The target is a SUKH-3 immunity protein of a toxin-antitoxin system from Pseudonocardiaceae.

Target sequence: MSTEAIALDRLAVLREAGWQFLPVIDEGGELTELRGVRAWPTGHADALLVRDATDAAGLRCDANGGVVWQREGGLPEVIDGLLTLPPPDAPGAPRLVRGRAPNGLWVP

Starting nanobody, numbered sequentially: EVQLVESGGGLVQPGGSLRLSCAASGFTFILIYLSWVRQAPGKGLEWVATISVPLGTTDYVDSVKGRFTISRDNAKKSLYLQMNSLRAEDTAVYYCAKSKSRYGPYDSRGQGTLVTVSS

Co-folded model of the target and the binder:
């Protein structure tokens, strides 16, 4: 399976896990990014930004916009990181705030 | 190098079916639109159908809605067009094309595959 095929399969797994996706189209009508989000009852949000198969970023933020987990890199690795995160209120879930969500990672 | 290679064209009677295939290589199979466009004899190019990658959102020209289905296989990097209830006006050379915008401009297309619908 090619790297792209693995990434596309992983995106389908995220959809089944409750992620919602929005394509980003620029003023010229070109598809430039894919953004995904999953909200949790605790107020946490998980987010994915995809610019390319090799240029992706994922994060989890708490209800106050603090980033408790993040990963950047190739799309399959970022998605695998997101898929291995426990629910935010589960044992082992990351809790230490490391910073604030960057504006472009789509956490309000 | 980008390559798009169409296959599956042929001669078919009205009301018949054909399935076109397009093998794609040489580009990242993500954040793109893949389309079928066709050119009837003596006519310009006509957009037929589009599918987005990765979300799989489809769109069709009105004249083929309900008869044609566009699909893709991500593992094979392939695009398909299932054509049912074919009519004489569907006779054309069919091209597979890619773009960053839903309806073009197309930055690549293949050499085409001929579909002839005739008694």
């Amino acid at each position: 399976m090619s790297t792209e095929a693995i990434a596309l399969d992983r995106l389908a797994v995220l959809r089944e896990a409750g992620w919602q996706f929005l394509p980003v189209i620029d003023e010229g009508g070109e598809l430039t990014e894919l953004r995904g989000v999953r909200a949790w009852p605790t107020g946490h949000a998980d987010a994915l930004l995809v610019r390319d198969a090799t240029d992706a970023a994922g994060l989890r933020c708490d209800a106050n916009g603090g980033v408790v987990w993040q990963r950047e890199g190739g799309l399959p690795e970022v998605i695998d990181g997101l898929l291995t995160l426990p629910p935010p209120d589960a044992p082992g879930a990351p809790r230490l705030v490391r910073g604030r969500a960057p504006n472009g990672l789509w956490v309000p | 190098e980008v390559q798009l290679v169409e296959s599956g064209g042929g001669l078919v009677q009205p009301g018949g079916s054909l399935r076109l295939s397009c093998a794609a290589s040489g580009f990242t199979f993500i954040l793109i639109y893949l389309s079928w466009v066709r050119q009837a004899p003596g006519k310009g190019l006509e957009w037929v159908a589009t599918i987005s990658v990765p979300l799989g959102t489809t769109d069709y020209v009105d004249s083929v809605k309900g008869r044609f289905t566009i699909s893709r296989d991500n593992a094979k990097k392939s695009l398909y067009l299932q054509m049912n209830s074919l009519r004489a006006e569907d006779t054309a050379v069919y091209y597979c094309a890619k773009s960053k915008s839903r309806y073009g401009p197309y930055d690549s297309r293949g050499q085409g595959t001929l579909v002839t619908v005739s008694s």

All structures and binding effects described here are computed rather than measured.

## Variant 1

What does L31Y/K100N/S101R do to the starting nanobody?

Predicted binding is reduced. The substitutions put an aromatic ring in CDR1 and move a positive charge along CDR3. Neither this variant nor the starting design has a reliable placement on the target, so contacts cannot explain the loss.

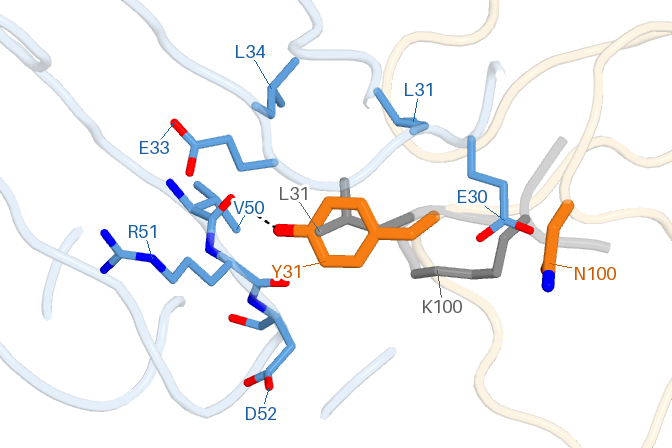
L31Y and K100N near target E30, L31 and R51, with old side chains gray, new ones orange and target residues blue. These views use one predicted model apiece and draw its polar contacts as dashes; only those that persist from model to model count as bonds in the text.

## Variant 2

How does I32Y fare?

Computed binding goes down. A branched aliphatic residue in CDR1 becomes a larger, more polar aromatic one, but the binding mode is too uncertain to show why that hurts.

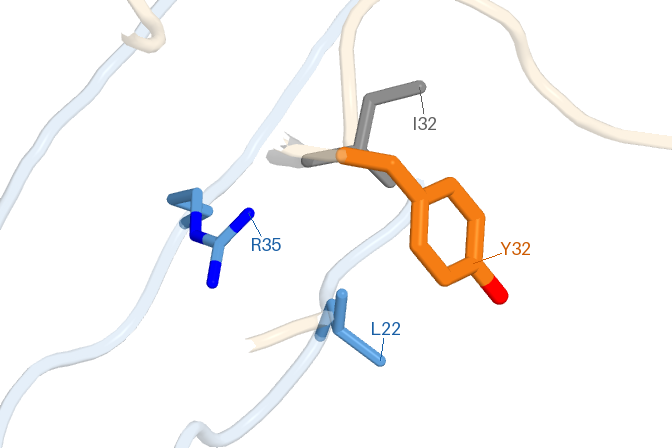
I32Y near target L22 and R35, with the old binder overlaid on the new pose.

## Variant 3

What happens with F29K?

The calculation disfavors it. CDR1 trades a hydrophobic ring for a flexible, positively charged chain, with no dependable contacts before or after.

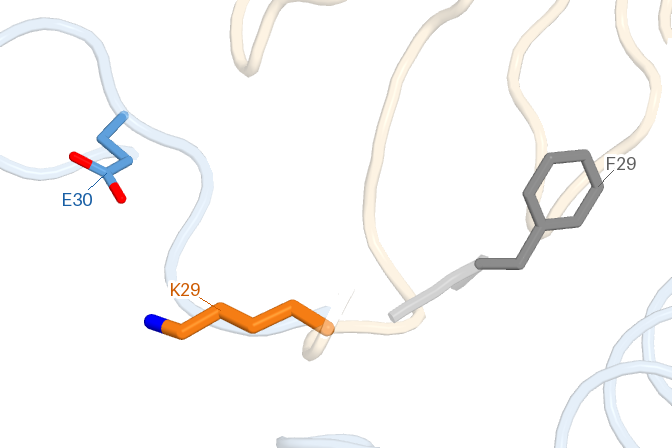
F29K near target E30, with the old binder overlaid on the new pose.

## Variant 4

What is the effect of T28V/L31F/L55I?

This variant is expected to be a weaker binder. CDR1 loses a hydroxyl and gains a ring, while a CDR2 side chain shifts its branch point. The interface stays undefined, and no single substitution can be blamed.

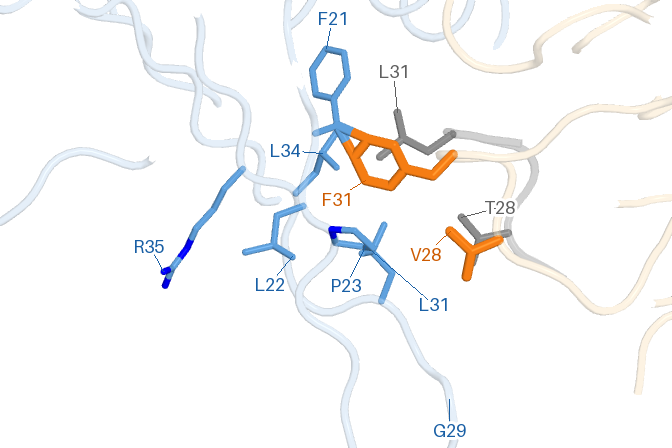
L31F and T28V near target F21, P23 and L34, with the old binder overlaid on the new pose.

## Variant 5

Does I30V/L31W/K100N change the prediction?

Yes, predicted binding is reduced, again without a trustworthy pose. Tyrosine, phenylalanine and tryptophan at binder position 31 have now all appeared in disfavored variants. Rings may suit this position poorly, though each comes with other substitutions.

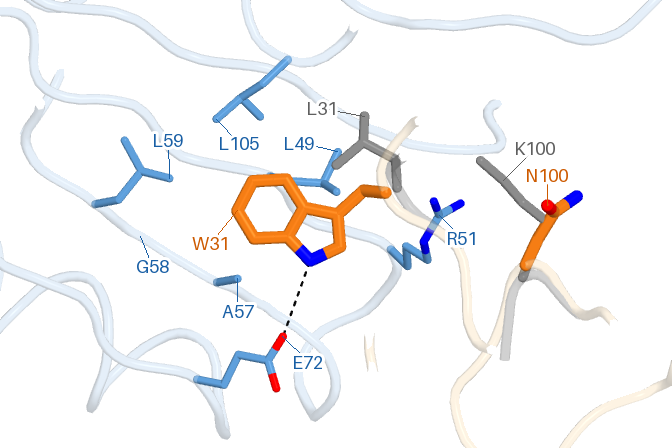
L31W and K100N near target L49, R51 and L59, with the old binder overlaid on the new pose.

## Variant 6

What does V53L do?

Predicted binding is essentially unchanged. One extra carbon in this CDR2 side chain does not settle the nanobody on the target, and the starting design remains the current lead.

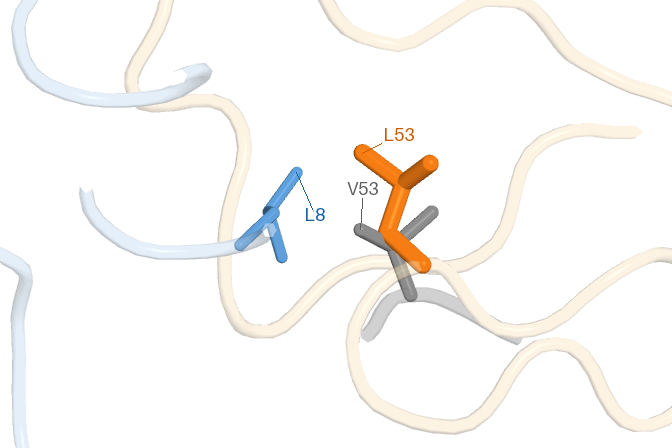
V53L near target L8.

## Variant 7

How does L31V/Y33M/P54V compare?

Computed binding goes down. The variant shortens a leucine and removes an aromatic ring in CDR1, and replaces a rigid proline in CDR2. With the placement unresolved, the cause is unclear.

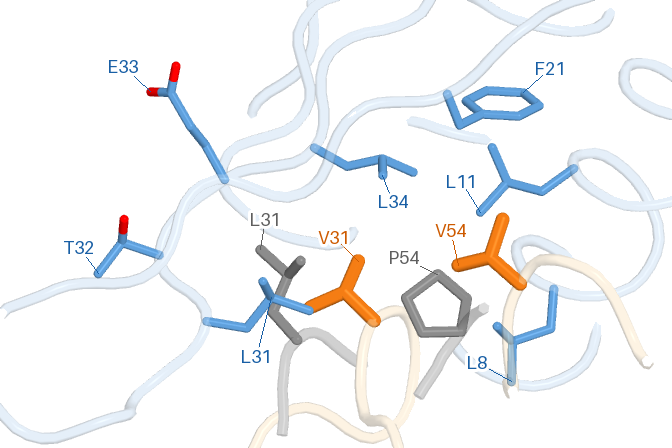
L31V and P54V near target L8, F21 and L34.

## Variant 8

What comes of V53L/R102E?

Predicted binding is improved, and this becomes the current lead. The nanobody now has a well-defined pose, with its L53 against L8 on a target helix, a natural hydrophobic pairing.

Since V53L alone is neutral, the gain points to R102E, at least alongside L53. Yet binder E102 makes no consistent target contact. The charge reversal might reshape CDR3, but the contacts do not explain it.

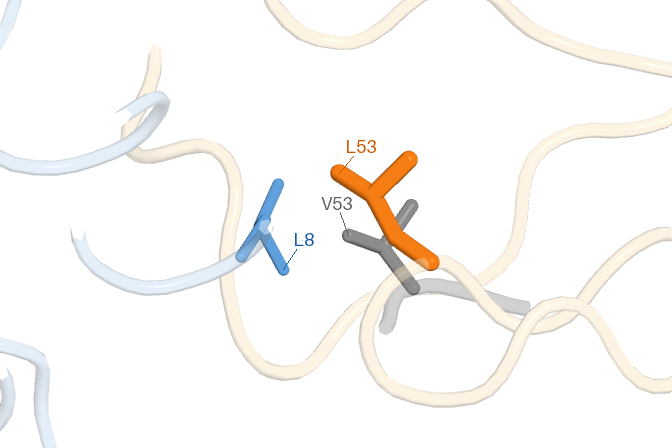
V53L beside target L8.

## Variant 9

How does the current lead respond to F29S/S101N?

Computed binding goes down sharply, and the pose becomes uncertain. In the current lead, binder F29 only grazes target E4 and L8, while binder S101 hydrogen-bonds to the backbone of target G29. Losing the ring, enlarging the hydrogen-bonding side chain, or both could be responsible.

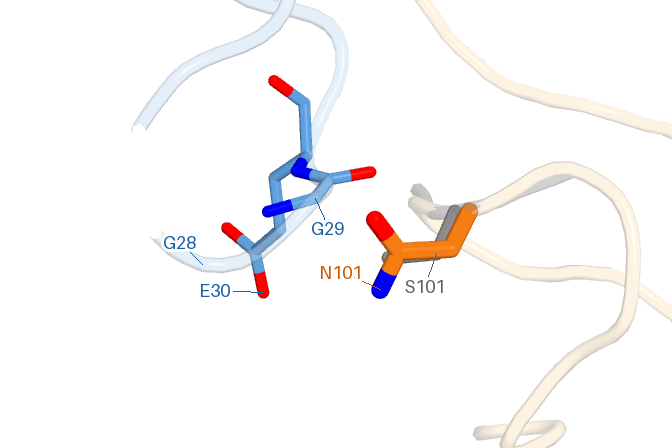
S101N near target G28, G29 and E30, with the variant overlaid on the earlier pose.

## Variant 10

What about F29S/K100R?

It is strongly disfavored by the calculation and has no clear placement. Beforehand, binder K100 lies against target E30 and forms a backbone-to-backbone hydrogen bond with target L31. Arginine keeps the charge and could keep that bond, which casts suspicion on F29S.

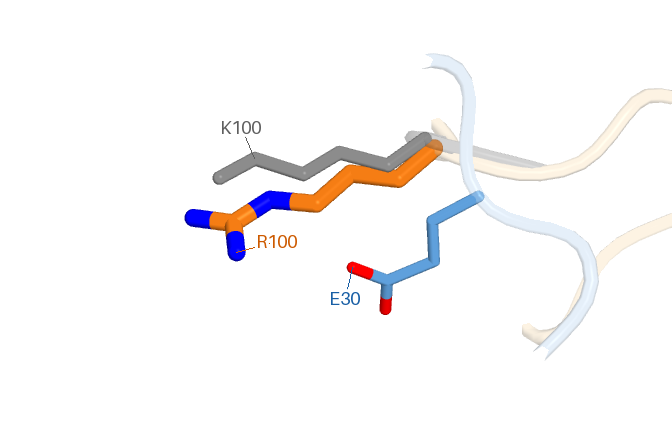
K100R near target E30, with the variant overlaid on the earlier pose.

## Variant 11

What does K100R do alone?

Computed binding goes up, and the substitution is carried forward. Binder R100 keeps the contacts with target E30 and L31, and binder F29 now rests against target D52. Arginine's broad, positively charged end may suit the acidic E30 better than lysine's amine does.

This also identifies F29S as the damaging substitution in variant 10, despite the ring's light contacts.

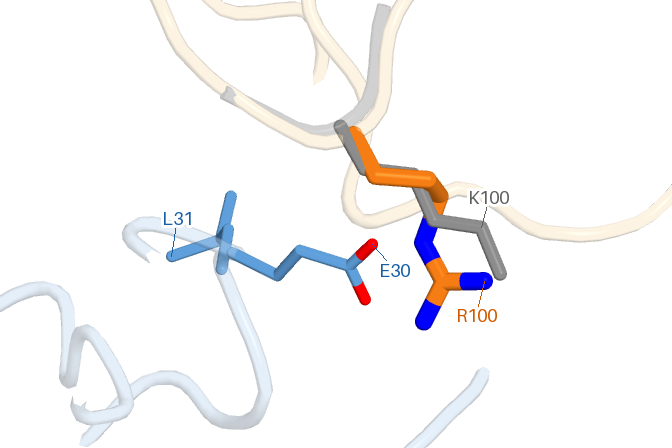
K100R beside target E30 and L31.

## Variant 12

How does F29Y/I30F/R100V fare?

Predicted binding is greatly reduced. Binder I30 sits against target E4, L8 and A53, whereas F30 reaches A7, L8, L11, V50, D52, A53 and L75. Meanwhile, binder residue 29 shifts from target D52 to L8, and binder L31 loses its contact with target E33. Binder V100 keeps the backbone bond but offers target E30 no opposite charge.

The larger ring may displace CDR1, or the lost charge may dominate. Either way, touching more residues does not guarantee a better prediction.

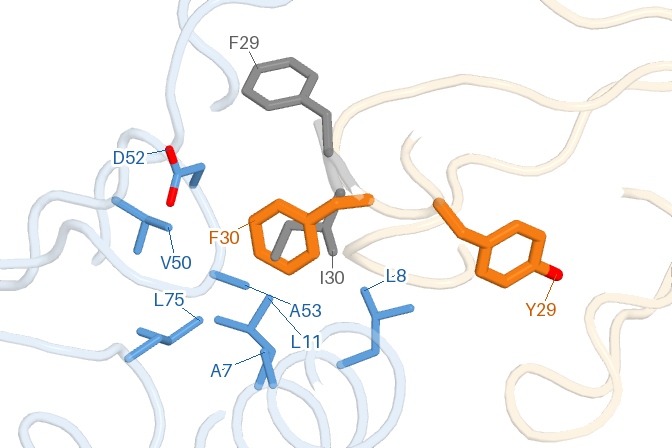
I30F and F29Y near target L8, L11, V50, D52 and L75.

## Variant 13

What does I32Y do in the current lead?

It is expected to make a much weaker binder. Binder I32 only brushes target L31, yet tyrosine leaves the pose unresolved. Since I32Y is disfavored in both backgrounds, isoleucine may support the shape of CDR1.

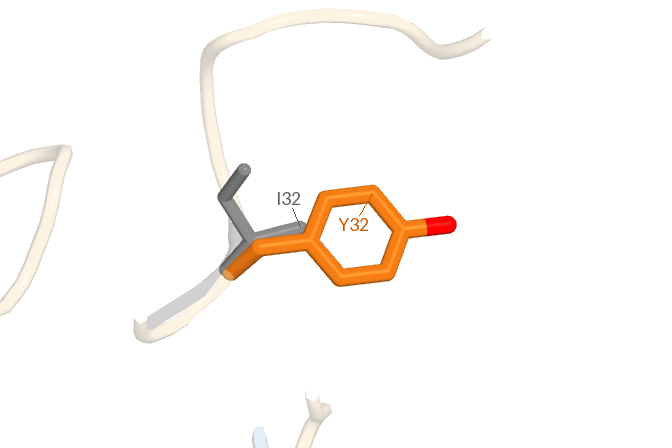
I32Y, with no target residue close enough to be drawn.

## Variant 14

What is the effect of L53F?

Computed binding drops steeply. Binder L53 leans on target L8, but with phenylalanine the nanobody has no dependable placement. Valine and leucine are about equivalent in the starting design, so the ring's bulk or flat shape is the likely problem.

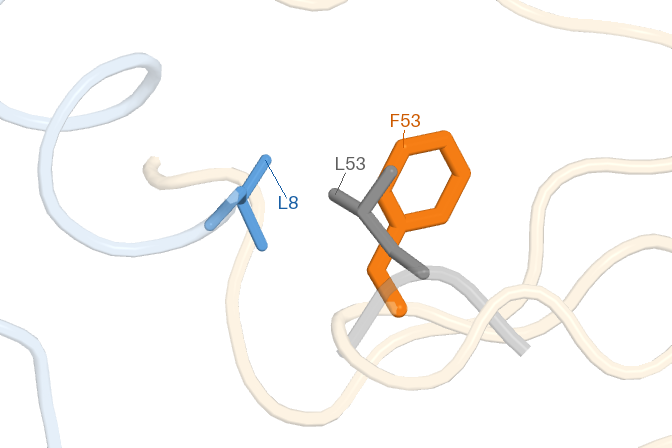
L53F near target L8.

## Variant 15

What happens with Y33H/R100Y/S101I?

The calculation strongly disfavors it, and the defined pose is lost. All three original residues engage one target loop: Y33 lies against its L31, R100 meets its E30 and L31, and S101 bonds to its G29 backbone. A smaller ring, a lost charge and a lost hydroxyl could each disturb that fit.

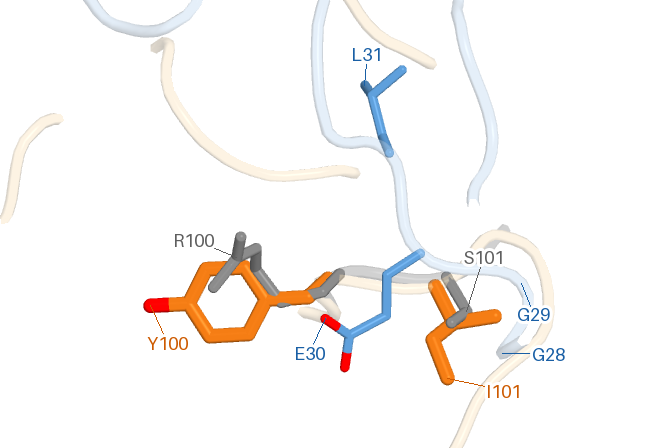
R100Y and S101I near target G29, E30 and L31, with the variant overlaid on the earlier pose.

## Variant 16

How does F29S/G56L/S101N compare?

Predicted binding is improved, and all three substitutions enter the current lead. Where binder S101 bonds only to target G29, N101 bonds to the backbones of G28 and G29 and lies against G29 and E30. Its longer amide side chain plausibly suits the accessible backbone of these glycines.

Binder S29 just grazes target D52, and L56 lightly meets target R15, where glycine had no lasting contact. Elsewhere, binder L31 gains target T32 and L34, binder P54 gains target L34, and binder T28 loses target E4.

F29S/S101N is strongly disfavored in variant 9, so context matters: G56L, the inherited K100R, or both apparently change how the pair is accommodated.

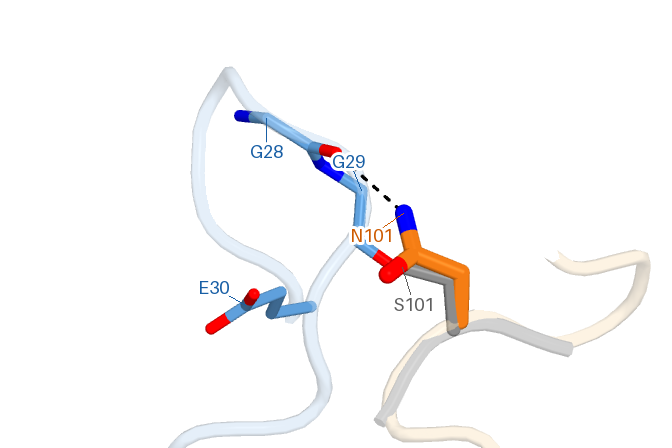
S101N beside target G28, G29 and E30.

## Variant 17

What comes of T28R/S52M/L53V?

The calculation favors it, making it the current lead. Binder S52 has no consistent partner, whereas M52 reaches target P23 and L31, nonpolar surfaces that suit a flexible hydrophobic chain. The restored V53 still meets target L8, and binder R28 only skims target E4 and D52. Methionine is the most plausible contributor, though no variant isolates it.

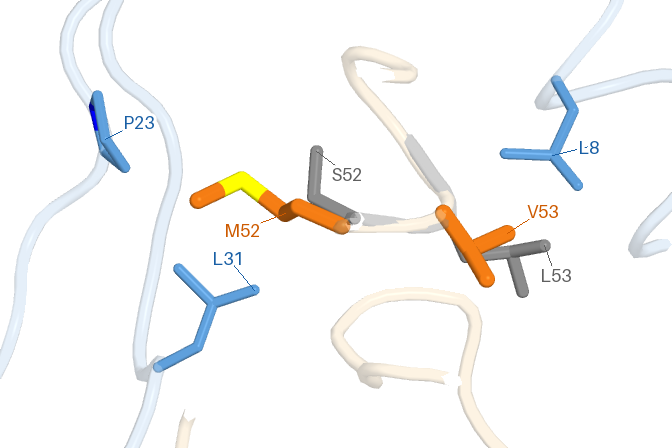
L53V and S52M beside target L8, P23 and L31.

## Variant 18

What does L31N/M52K/N101V do?

Predicted binding is greatly reduced, with no reliable pose. In the current lead, binder L31 nestles among target L31, T32, E33, L34 and R51, and binder M52 covers target P23 and L31. Asparagine and lysine bring polarity and charge to those sites, while valine cannot reproduce N101's side-chain hydrogen bonds. Any of these mismatches could contribute.

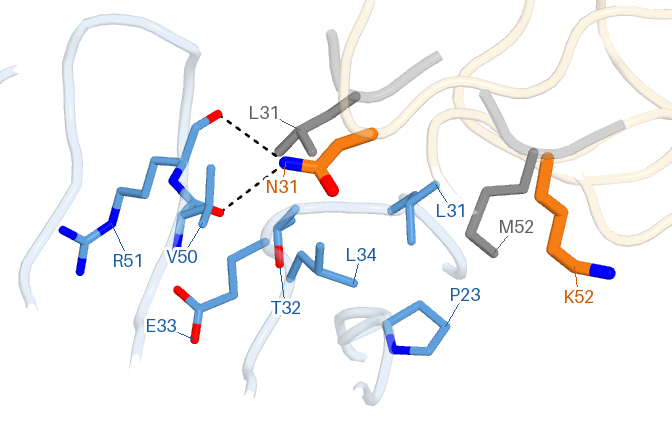
L31N and M52K near target P23, L31, L34 and R51.

## Variant 19

How does I30K/R100L fare?

This variant is expected to be a far weaker binder, and its placement is uncertain. Lysine puts a charge where binder I30 meets target L8 and A53, and nearby E4 may not compensate. Leucine removes the salt bridge that binder R100 makes with target E30 in the current lead. The two effects cannot be separated here.

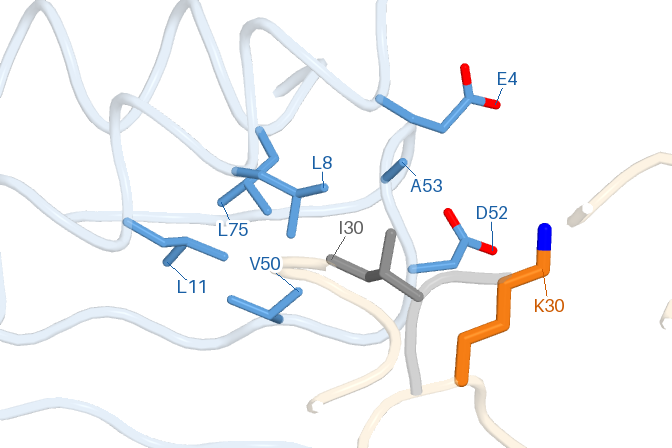
I30K near target E4, L8 and A53.

## The resulting design

Which design comes out best?

Variant 17 does, with predicted binding greatly improved over the start. It carries T28R/F29S/S52M/G56L/K100R/S101N/R102E, with position 53 back at valine.

Final sequence: EVQLVESGGGLVQPGGSLRLSCAASGFRSILIYLSWVRQAPGKGLEWVATIMVPLLTTDYVDSVKGRFTISRDNAKKSLYLQMNSLRAEDTAVYYCAKSRNEYGPYDSRGQGTLVTVSS

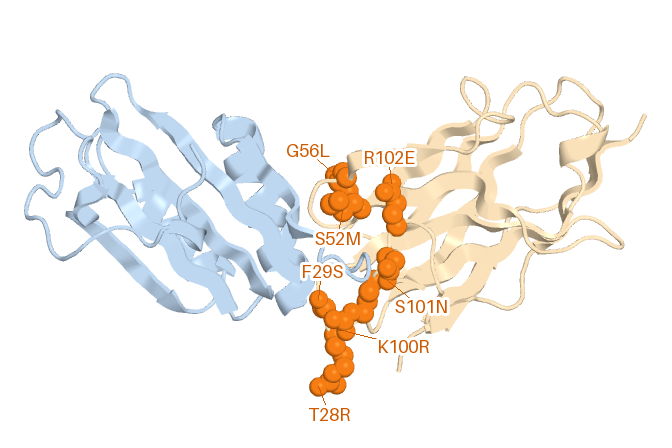
The whole final complex, with the target pale blue, the binder pale orange and side chains that differ from the start as orange spheres.

## What this target wants

What do the predictions favor in a binder?

They favor a largely aliphatic surface across CDR1 and CDR2. Binder I30 and V53, joined by framework N74, meet the target helix at L8. Binder L31 lies along target residues 31 to 34, and binder Y33 and M52 cover target L31. Binder P54 and L55 share target L34, with L55 also reaching F21 and P23 and the P54 backbone hydrogen-bonding to target R15.

In CDR3, they favor polar partners for the target loop: arginine at 100 to pair with target E30, and a hydrogen-bonding side chain such as asparagine at 101 for the backbone of target G28 and G29. Glutamate at 102 appears helpful without a steady contact.

The predictions argue against tyrosine at binder position 32 and phenylalanine at 53. Less certainly, since the evidence comes from combined substitutions, they disfavor aromatic or polar residues at 30 and 31, lysine at 52, uncharged residues at 100 and hydrophobic ones at 101. Serine at 29 is tolerated only in some backgrounds, so even a lightly contacting position needs judging in context.